# Shaping a minibinder against the F-box protein At1g70590

The target, from the plant F-box protein At1g70590: MLAAEPPQPEEAVHWLNLASKAGHVRARYQLALCLHQGCGVDRNLQEAAKWYLKAAEGGYVRAMYNVALCYSFGEGFAHNNRQSRNWMRRAADRGHSKAQFEHGLRLFSEGEMMKAVVYLELATRAGETAASHVKNVILQQLSATSRDRVMFLADNWRALP

The starting minibinder, 69 residues long: MKLSKKEQQKQREAQAKQIRKTYKQVAEALTKSFKDADPNLSPRDQRLLKKLLKMINDIKEAIVKAVLG

Predicted complex (target, then binder):
Amino acid sequence: MLAAEPPQPEEAVHWLNLASKAGHVRARYQLALCLHQGCGVDRNLQEAAKWYLKAAEGGYVRAMYNVALCYSFGEGFAHNNRQSRNWMRRAADRGHSKAQFEHGLRLFSEGEMMKAVVYLELATRAGETAASHVKNVILQQLSATSRDRVMFLADNWRALP
Amino acid sequence: MKLSKKEQQKQREAQAKQIRKTYKQVAEALTKSFKDADPNLSPRDQRLLKKLLKMINDIKEAIVKAVLG
């Protein structure tokens, strides 16, 4: 039995639903993706957002990023910029590179230039090419001392568990 | 040898021009990154790209304004 047929999408969703009810955070995230996309189950943004949130509360970092987007776009939740920002920060603090990029952009718009460029540097180190360009423009506006401080903070940064 | 008022303004406008050029490169790189991951952008990815491009443009405008005085 070296090769088996993959389960049909509906069968996969059935097993994901059982595992999600049993508390498996990765299954909760995968079920949310299926509900969001309508893969193997009728598309349902409200249920998708609910399962993303349960996975995020269980510590699943990719789910934190998706919860932030659900609040940002009103997908299954009413639009809520404060909750979007909070969940984006939580994902960014746990090493999610796209969350670090978006959180950095938001911090700049809020006037938190030093914090912003630290997150953009982290996103750059994680391979987000656009973050490198934005970071460099901001760094050119900083003193040499501030640039050194940014690099020190990034060098000593550690992701939250 | 201090720069005249006119020369200082010309220098600030050259800096602003370079910042705008860099923003265009950022926007192009971000758009390419999304399309490289999935050439047929999902509706969510289209909304996300639009949001990020707006945030980046707002940063560019703020920096240009500060440079021009």
């Amino acid at each position: 039995m070296l090769a088996a047929e993959p389960p049909q999408p509906e069968e996969a969703v059935h097993w994901l639903n059982l595992a999600s009810k049993a508390g498996h955070v990765r299954a909760r995230y995968q079920l949310a993706l299926c509900l969001h996309q309508g893969c193997g189950v009728d598309r349902n943004l409200q249920e998708a957002a609910k399962w993303y949130l349960k996975a995020a509360e269980g510590g699943y970092v990719r789910a934190m990023y998706n919860v932030a987007l659900c609040y940002s776009f009103g997908e299954g939740f009413a639009h809520n910029n404060r909750q979007s920002r909070n969940w984006m920060r939580r994902a960014a603090d746990r090493g999610h590179s796209k969350a670090q990029f978006e959180h950095g952009l938001r911090l700049f718009s809020e006037g938190e230039m030093m914090k912003a460029v630290v997150y953009l540097e982290l996103a750059t180190r994680a391979g987000e090419t656009a973050a490198s360009h934005v970071k460099n423009v901001i760094l050119q506006q900083l003193s040499a001392t501030s640039r050194d401080r940014v690099m020190f903070l990034a060098d000593n940064w550690r992701a939250l568990p | 040898m201090k720069l005249s008022k006119k020369e200082q303004q010309k220098q600030r406008e050259a800096q602003a021009k370079q910042i705008r050029k860099t923003y265009k490169q950022v926007a192009e790189a971000l758009t390419k990154s999304f399309k490289d991951a999935d050439p047929n952008l999902s509706p969510r990815d289209q909304r996300l790209l639009k949001k990020l491009l707006k945030m980046i443009n707002d940063i560019k405008e703020a920096i240009v304004k500060a440079v021009l005085g």

Two binder helices lie across a largely helical site. One end of the site mixes the target's Leu69 and Phe73 with acidic Glu75 and Glu102. The other is mostly nonpolar, built around its Phe101, Leu105, Phe108, Val134 and Val137. Binder helix 1 covers the nonpolar end, while helix 2 spans both.

All structures and outcomes here are computed, and none has been measured. Each design is made from, and ranked against, the best one so far, called the template.

## The middle of the interface

The first design combines L52F with V67N and ranks far lower than the starting template. On helix 2, Leu52 rests against the target's Glu102, and phenylalanine reaches Phe101 as well. Binder Val67 only grazes the target's Gln141, and asparagine finds no lasting partner. Meanwhile, binder Ile56 and Ile63 lose touch with the target's Val134 and Gln141, respectively. The larger ring may disturb how the helix sits, although either mutation could be responsible.

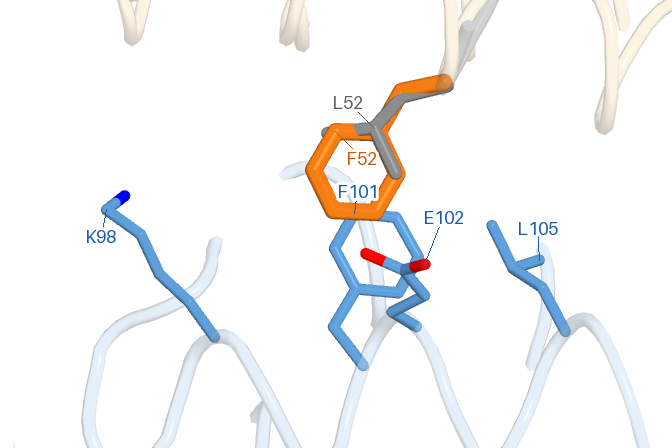
L52F beside target Lys98, Phe101, Glu102 and Leu105, with the old side chain in gray, the new one in orange and target residues in blue. In every panel, a dashed line is a polar contact in that particular model; the text follows the consensus of the predictions, so the two can differ.

Pairing V26W with R47G lowers the rank. Val26, on helix 1, lies against the target's His133 and Val134. Tryptophan adds Val137 and a hydrogen bond to the His133 backbone, but binder Thr22 gives up its own contact with Val137. On helix 2, glycine removes the salt bridge from Arg47 to the target's Glu75. Crowding at position 26 and a helix loosened by glycine are both plausible causes.

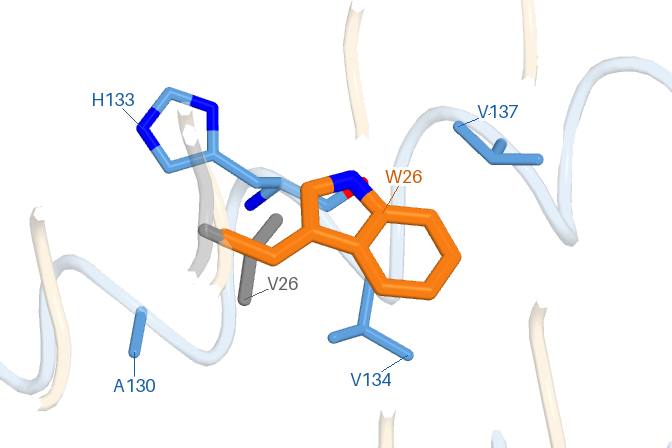
V26W among target Ala130, His133, Val134 and Val137.

The design with K51L and I59E also ranks lower. Binder Lys51 hydrogen-bonds to the target's Ser72 and forms a salt bridge with Glu102, whereas leucine keeps only the contact with Phe73. Binder Ile59 sits against the target's Leu105 and Phe108, which glutamate leaves for Ser109. The whole binder shifts, perhaps because a charge is removed where it has a partner and another is added where the surface is oily.

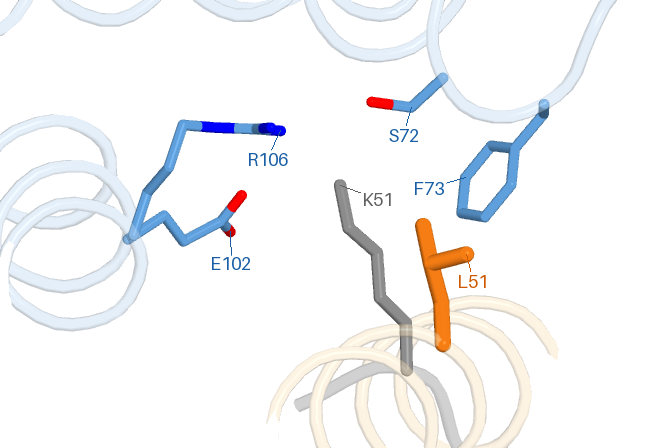
K51L with target Ser72, Phe73, Glu102 and Arg106.

## Around the target's Phe73 and Glu102

With R47W and L48E, the design falls below the template. Binder Trp47 leans on the target's Ser72 and Phe73 but cannot replace arginine's salt bridge to Glu75. Binder Leu48 touches the target's Leu69 and Phe73, while glutamate keeps only Leu69 and brings a negative charge close to Glu102. Repulsion between these acids probably contributes.

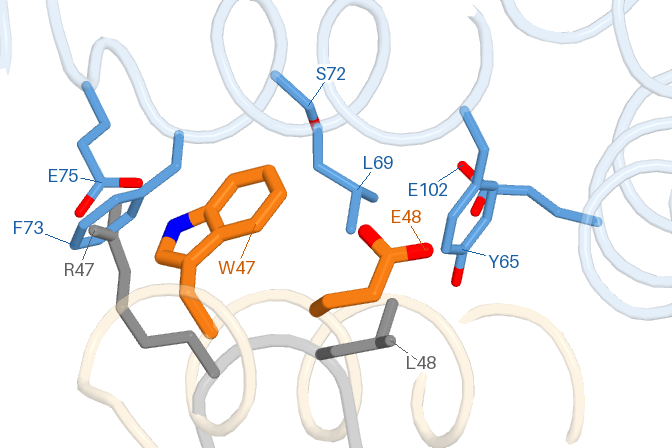
R47W and L48E near target Tyr65, Leu69, Ser72, Phe73, Glu75 and Glu102.

With L48Q and I63V, the design ranks higher and becomes the template. Binder Gln48 preserves leucine's contacts with the target's Leu69 and Phe73 and adds hydrogen bonds to Tyr65 and Glu102. Glutamine is about the size of glutamate, but its neutral amide can donate a hydrogen bond to an acid. At binder position 63, the shorter valine keeps the target's Phe108 and loses Val137 and Gln141. The new hydrogen bonds offer a likely explanation, though this design cannot separate the mutations.

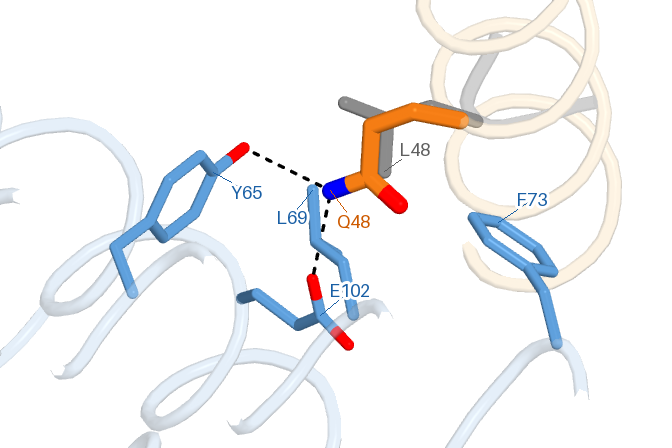
L48Q with target Tyr65, Leu69, Phe73 and Glu102.

## Along helix 2 and across to helix 1

Introducing L52P and I59R sends the rank far lower. No reliable binding arrangement is predicted, so there are no new contacts to interpret. In general, proline disrupts the backbone hydrogen bonding of a helix, and arginine at binder position 59 would bring a long, charged side chain toward the target's nonpolar Leu105 and Phe108. Either could be costly.

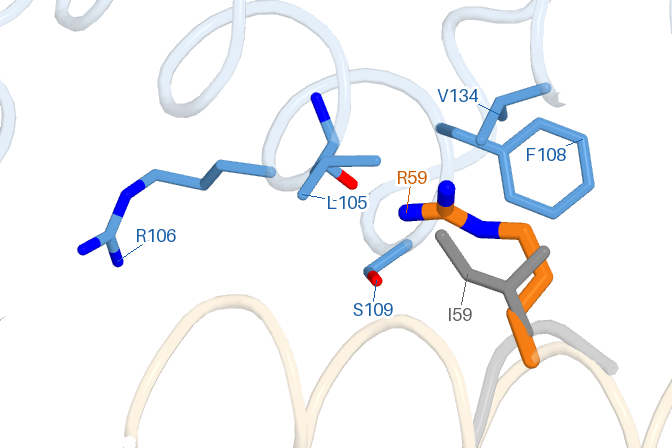
I59R, laid onto the earlier design's pose, with target Leu105, Arg106, Phe108, Ser109 and Val134.

L30Q together with R44G ranks far lower too, and again the binder cannot be placed with confidence. In the template, Leu30 gives helix 1 a nonpolar footing on the target's Phe101 and Ala130. Binder Arg44 stretches along the target's His36, Leu69 and Phe73, hydrogen-bonds to Asn66 and pairs with Glu75. Glutamine makes the first position polar and glycine strips the second of its side chain, so both helices may lose support at once.

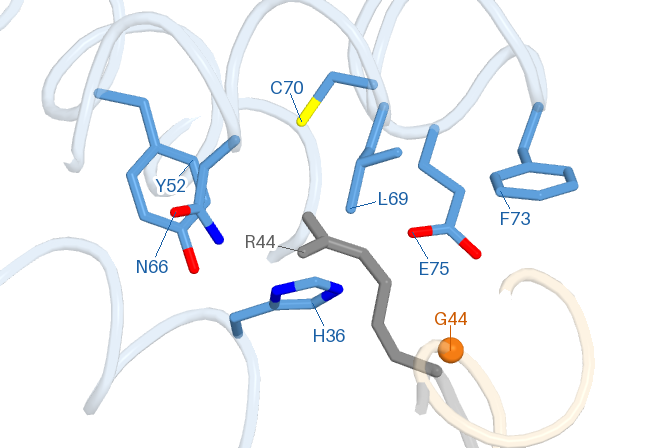
R44G with target His36, Tyr52, Asn66, Leu69, Cys70, Phe73 and Glu75.

Y23M together with V63I ranks higher, and both mutations pass into the template alongside Gln48. On helix 1, Tyr23 only brushes the target's Val134, whereas the flexible, nonpolar methionine settles against Val137. Returning binder position 63 to isoleucine restores its reach to the target's Val137 and Gln141, and binder Ile19 also meets Val137 again. Fuller coverage of this valine from both helices may account for the gain.

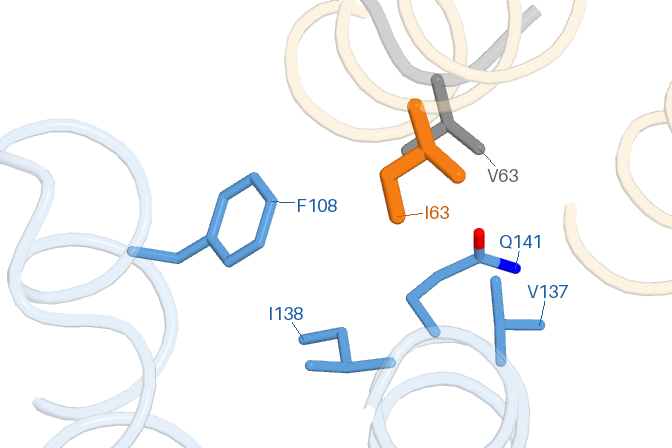
V63I beside target Phe108, Val137, Ile138 and Gln141.

## The arginines facing the target's Glu75

On its own, R44W ranks lower. Tryptophan lies against the target's His36, Leu69, Cys70 and Phe73, so the surface stays covered. What disappears is arginine's hydrogen bond to Asn66 and its salt bridge to Glu75. Binder Gln48 and Lys51 also come away from the target's Phe73. Bulk alone seems a poor substitute for a side chain that offers both packing and a charged tip.

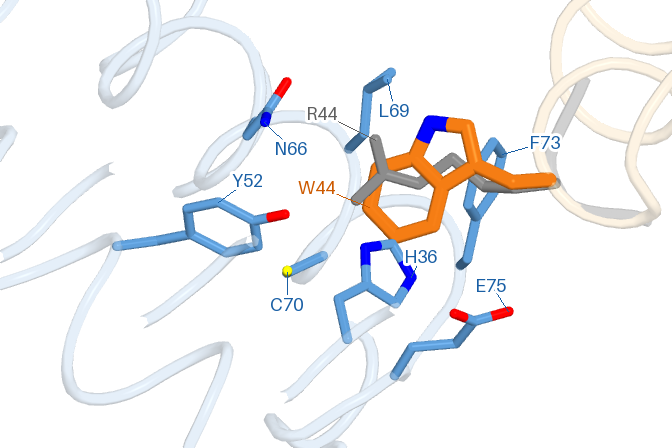
R44W among target His36, Tyr52, Asn66, Leu69, Cys70, Phe73 and Glu75.

R47E leaves the rank about where it was. Binder Arg47 has a salt bridge to the target's Glu75 and a hydrogen bond to the Phe73 backbone, while glutamate simply rests on Phe73. Since even a charge reversal is tolerated, these polar contacts appear to add little. A salt bridge seen in a model is not necessarily one the design depends on.

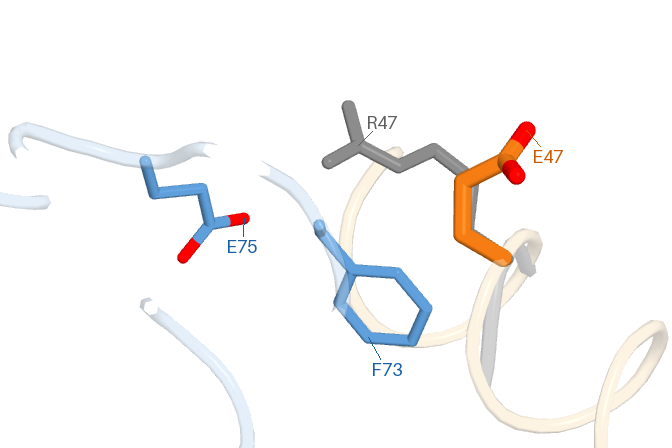
R47E next to target Phe73 and Glu75.

The combination of R44H and I63R ranks far below the template. Binder His44 still touches the target's His36 and Leu69, but this shorter, usually neutral side chain loses Asn66, Phe73 and Glu75. At the other end of helix 2, Arg63 keeps only the target's Phe108, and binder Ile19 and Met23 both leave its Val137. Disruption at both ends of the interface may explain the size of the drop.

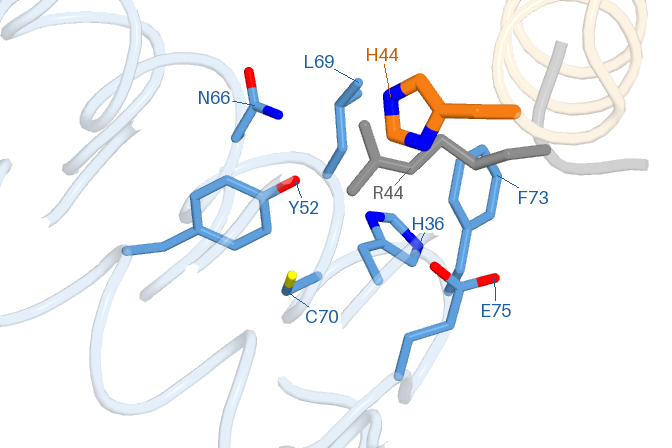
R44H with target His36, Tyr52, Asn66, Leu69, Cys70, Phe73 and Glu75.

## The surface from the target's Phe101 to Phe108

The single mutation I59Y ranks far lower. Tyrosine keeps the target's Phe108 and extends to Val134 and Ile138, but it gives up isoleucine's contact with Leu105. Nearby, binder Ile63 loses the target's Gln141. The space seems to suit a compact aliphatic side chain better than a long ring with a polar hydroxyl, even when that ring finds new neighbors.

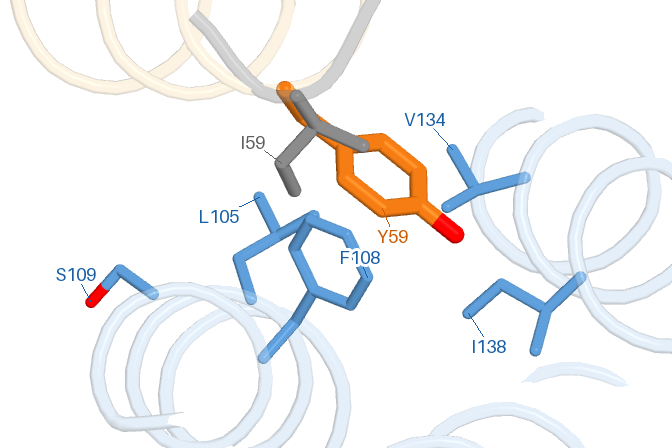
I59Y among target Leu105, Phe108, Ser109, Val134 and Ile138.

A design carrying L30M and L52V ranks lower. Binder Met30 meets the target's Phe101 and Ala130, just as leucine does. Binder Val52, however, loses the target's Glu102 and only skims Phe101 and Leu105. Valine's shorter reach and weaker preference for helices could both matter, although a cost from the more flexible methionine cannot be excluded.

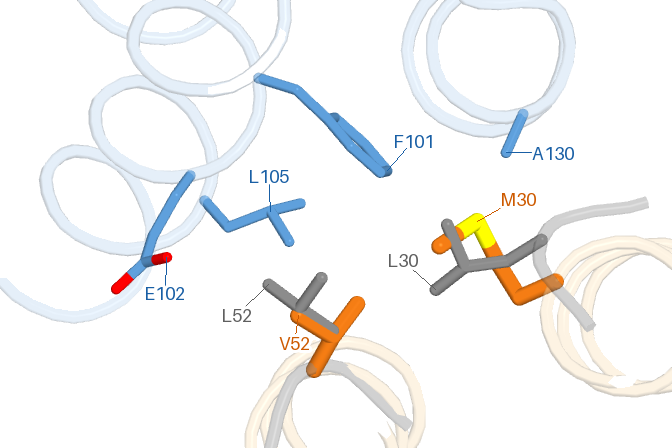
L30M and L52V with target Phe101, Glu102, Leu105 and Ala130.

A62F comes out roughly level with the template and is not kept. Ala62, on helix 2, scarcely reaches the target's Phe108, while phenylalanine makes firm contact with it. The contacts do not explain why this extra packing brings no benefit.

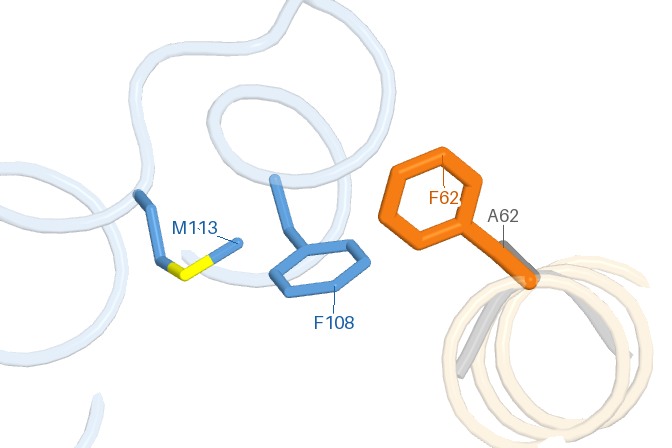
A62F near target Phe108 and Met113.

## The flanks at the target's Glu75 and His133

With R47K, the rank is essentially unchanged, and the template retains arginine. Lysine preserves the positive charge and the packing against the target's Phe73, but forms neither the hydrogen bond to that residue's backbone nor the salt bridge to Glu75. As with R47E, this suggests that binder position 47 is fairly permissive.

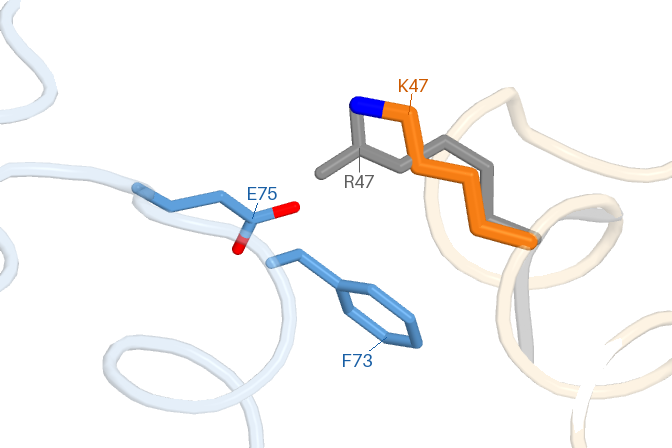
R47K beside target Phe73 and Glu75.

With V26A, the design ranks higher and takes over as the template. Binder Val26 touches the target's Ala130, His133 and Val134, while alanine touches only His133. Its neighbors on helix 1 gain, however: Met23 reaches target Val134, Gln25 meets target His133, and Ala29 meets target Thr129. A smaller side chain may let the helix settle more closely, a reading that also fits the lower rank of the design containing Trp26.

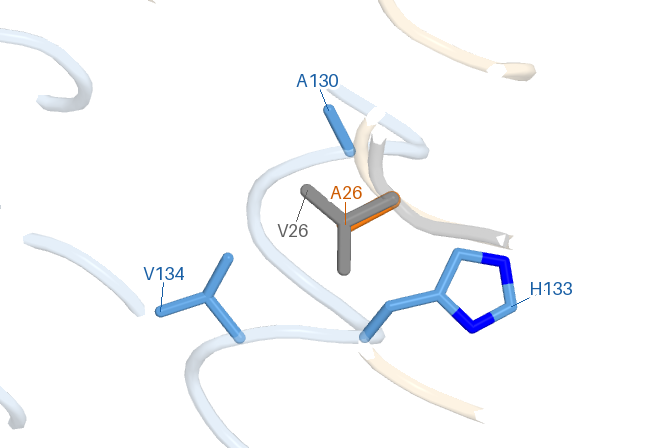
V26A with target Ala130, His133 and Val134.

A29V ranks about the same as this template and is not carried forward. On helix 1, valine lies against the target's Thr129 and Ala130, as alanine does, so the added bulk seems to fit without finding another partner. Farther away, binder Arg44 gains a hydrogen bond to the target's His36, with no evident benefit.

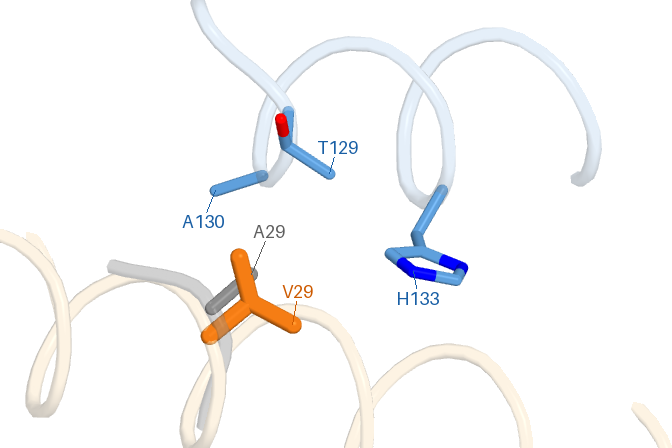
A29V next to target Thr129, Ala130 and His133.

## The whole interface

The best design overall carries Y23M, V26A and L48Q. It ranks far higher than the start, and its interface is predicted with confidence.

Its sequence: MKLSKKEQQKQREAQAKQIRKTMKQAAEALTKSFKDADPNLSPRDQRQLKKLLKMINDIKEAIVKAVLG

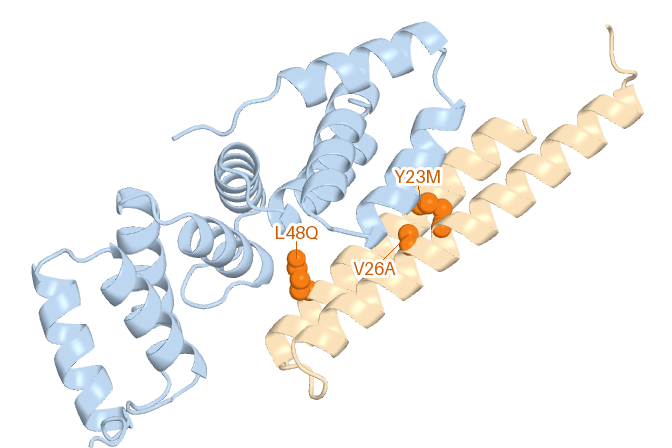
The final complex, with the target in pale blue, the binder in pale orange and side chains that differ from the start as orange spheres.

At the acidic end of the site, the predictions favor side chains that combine packing with polar bonds. Binder Arg44 pairs with the target's Glu75 and Asn66, Gln48 with its Tyr65 and Glu102, and Lys51 with its Ser72 and Glu102. The evidence is most direct for Arg44, since the other two change only in combination.

Across the middle and the nonpolar end, they favor medium-sized hydrophobic residues on the binder: most clearly Ile59, supported by Met23, Leu30, Leu52 and Ile63. Position 26 does best with a small alanine, while positions 29, 47 and 62 accept the single mutations tried without gaining from them.

The predictions argue against tryptophan at binder position 44 and tyrosine at 59. Less directly, they discourage charged residues at 59 or 63, an acid at 48 facing the target's Glu102, a bulky ring at 26 or 52, and glycine or proline within helix 2.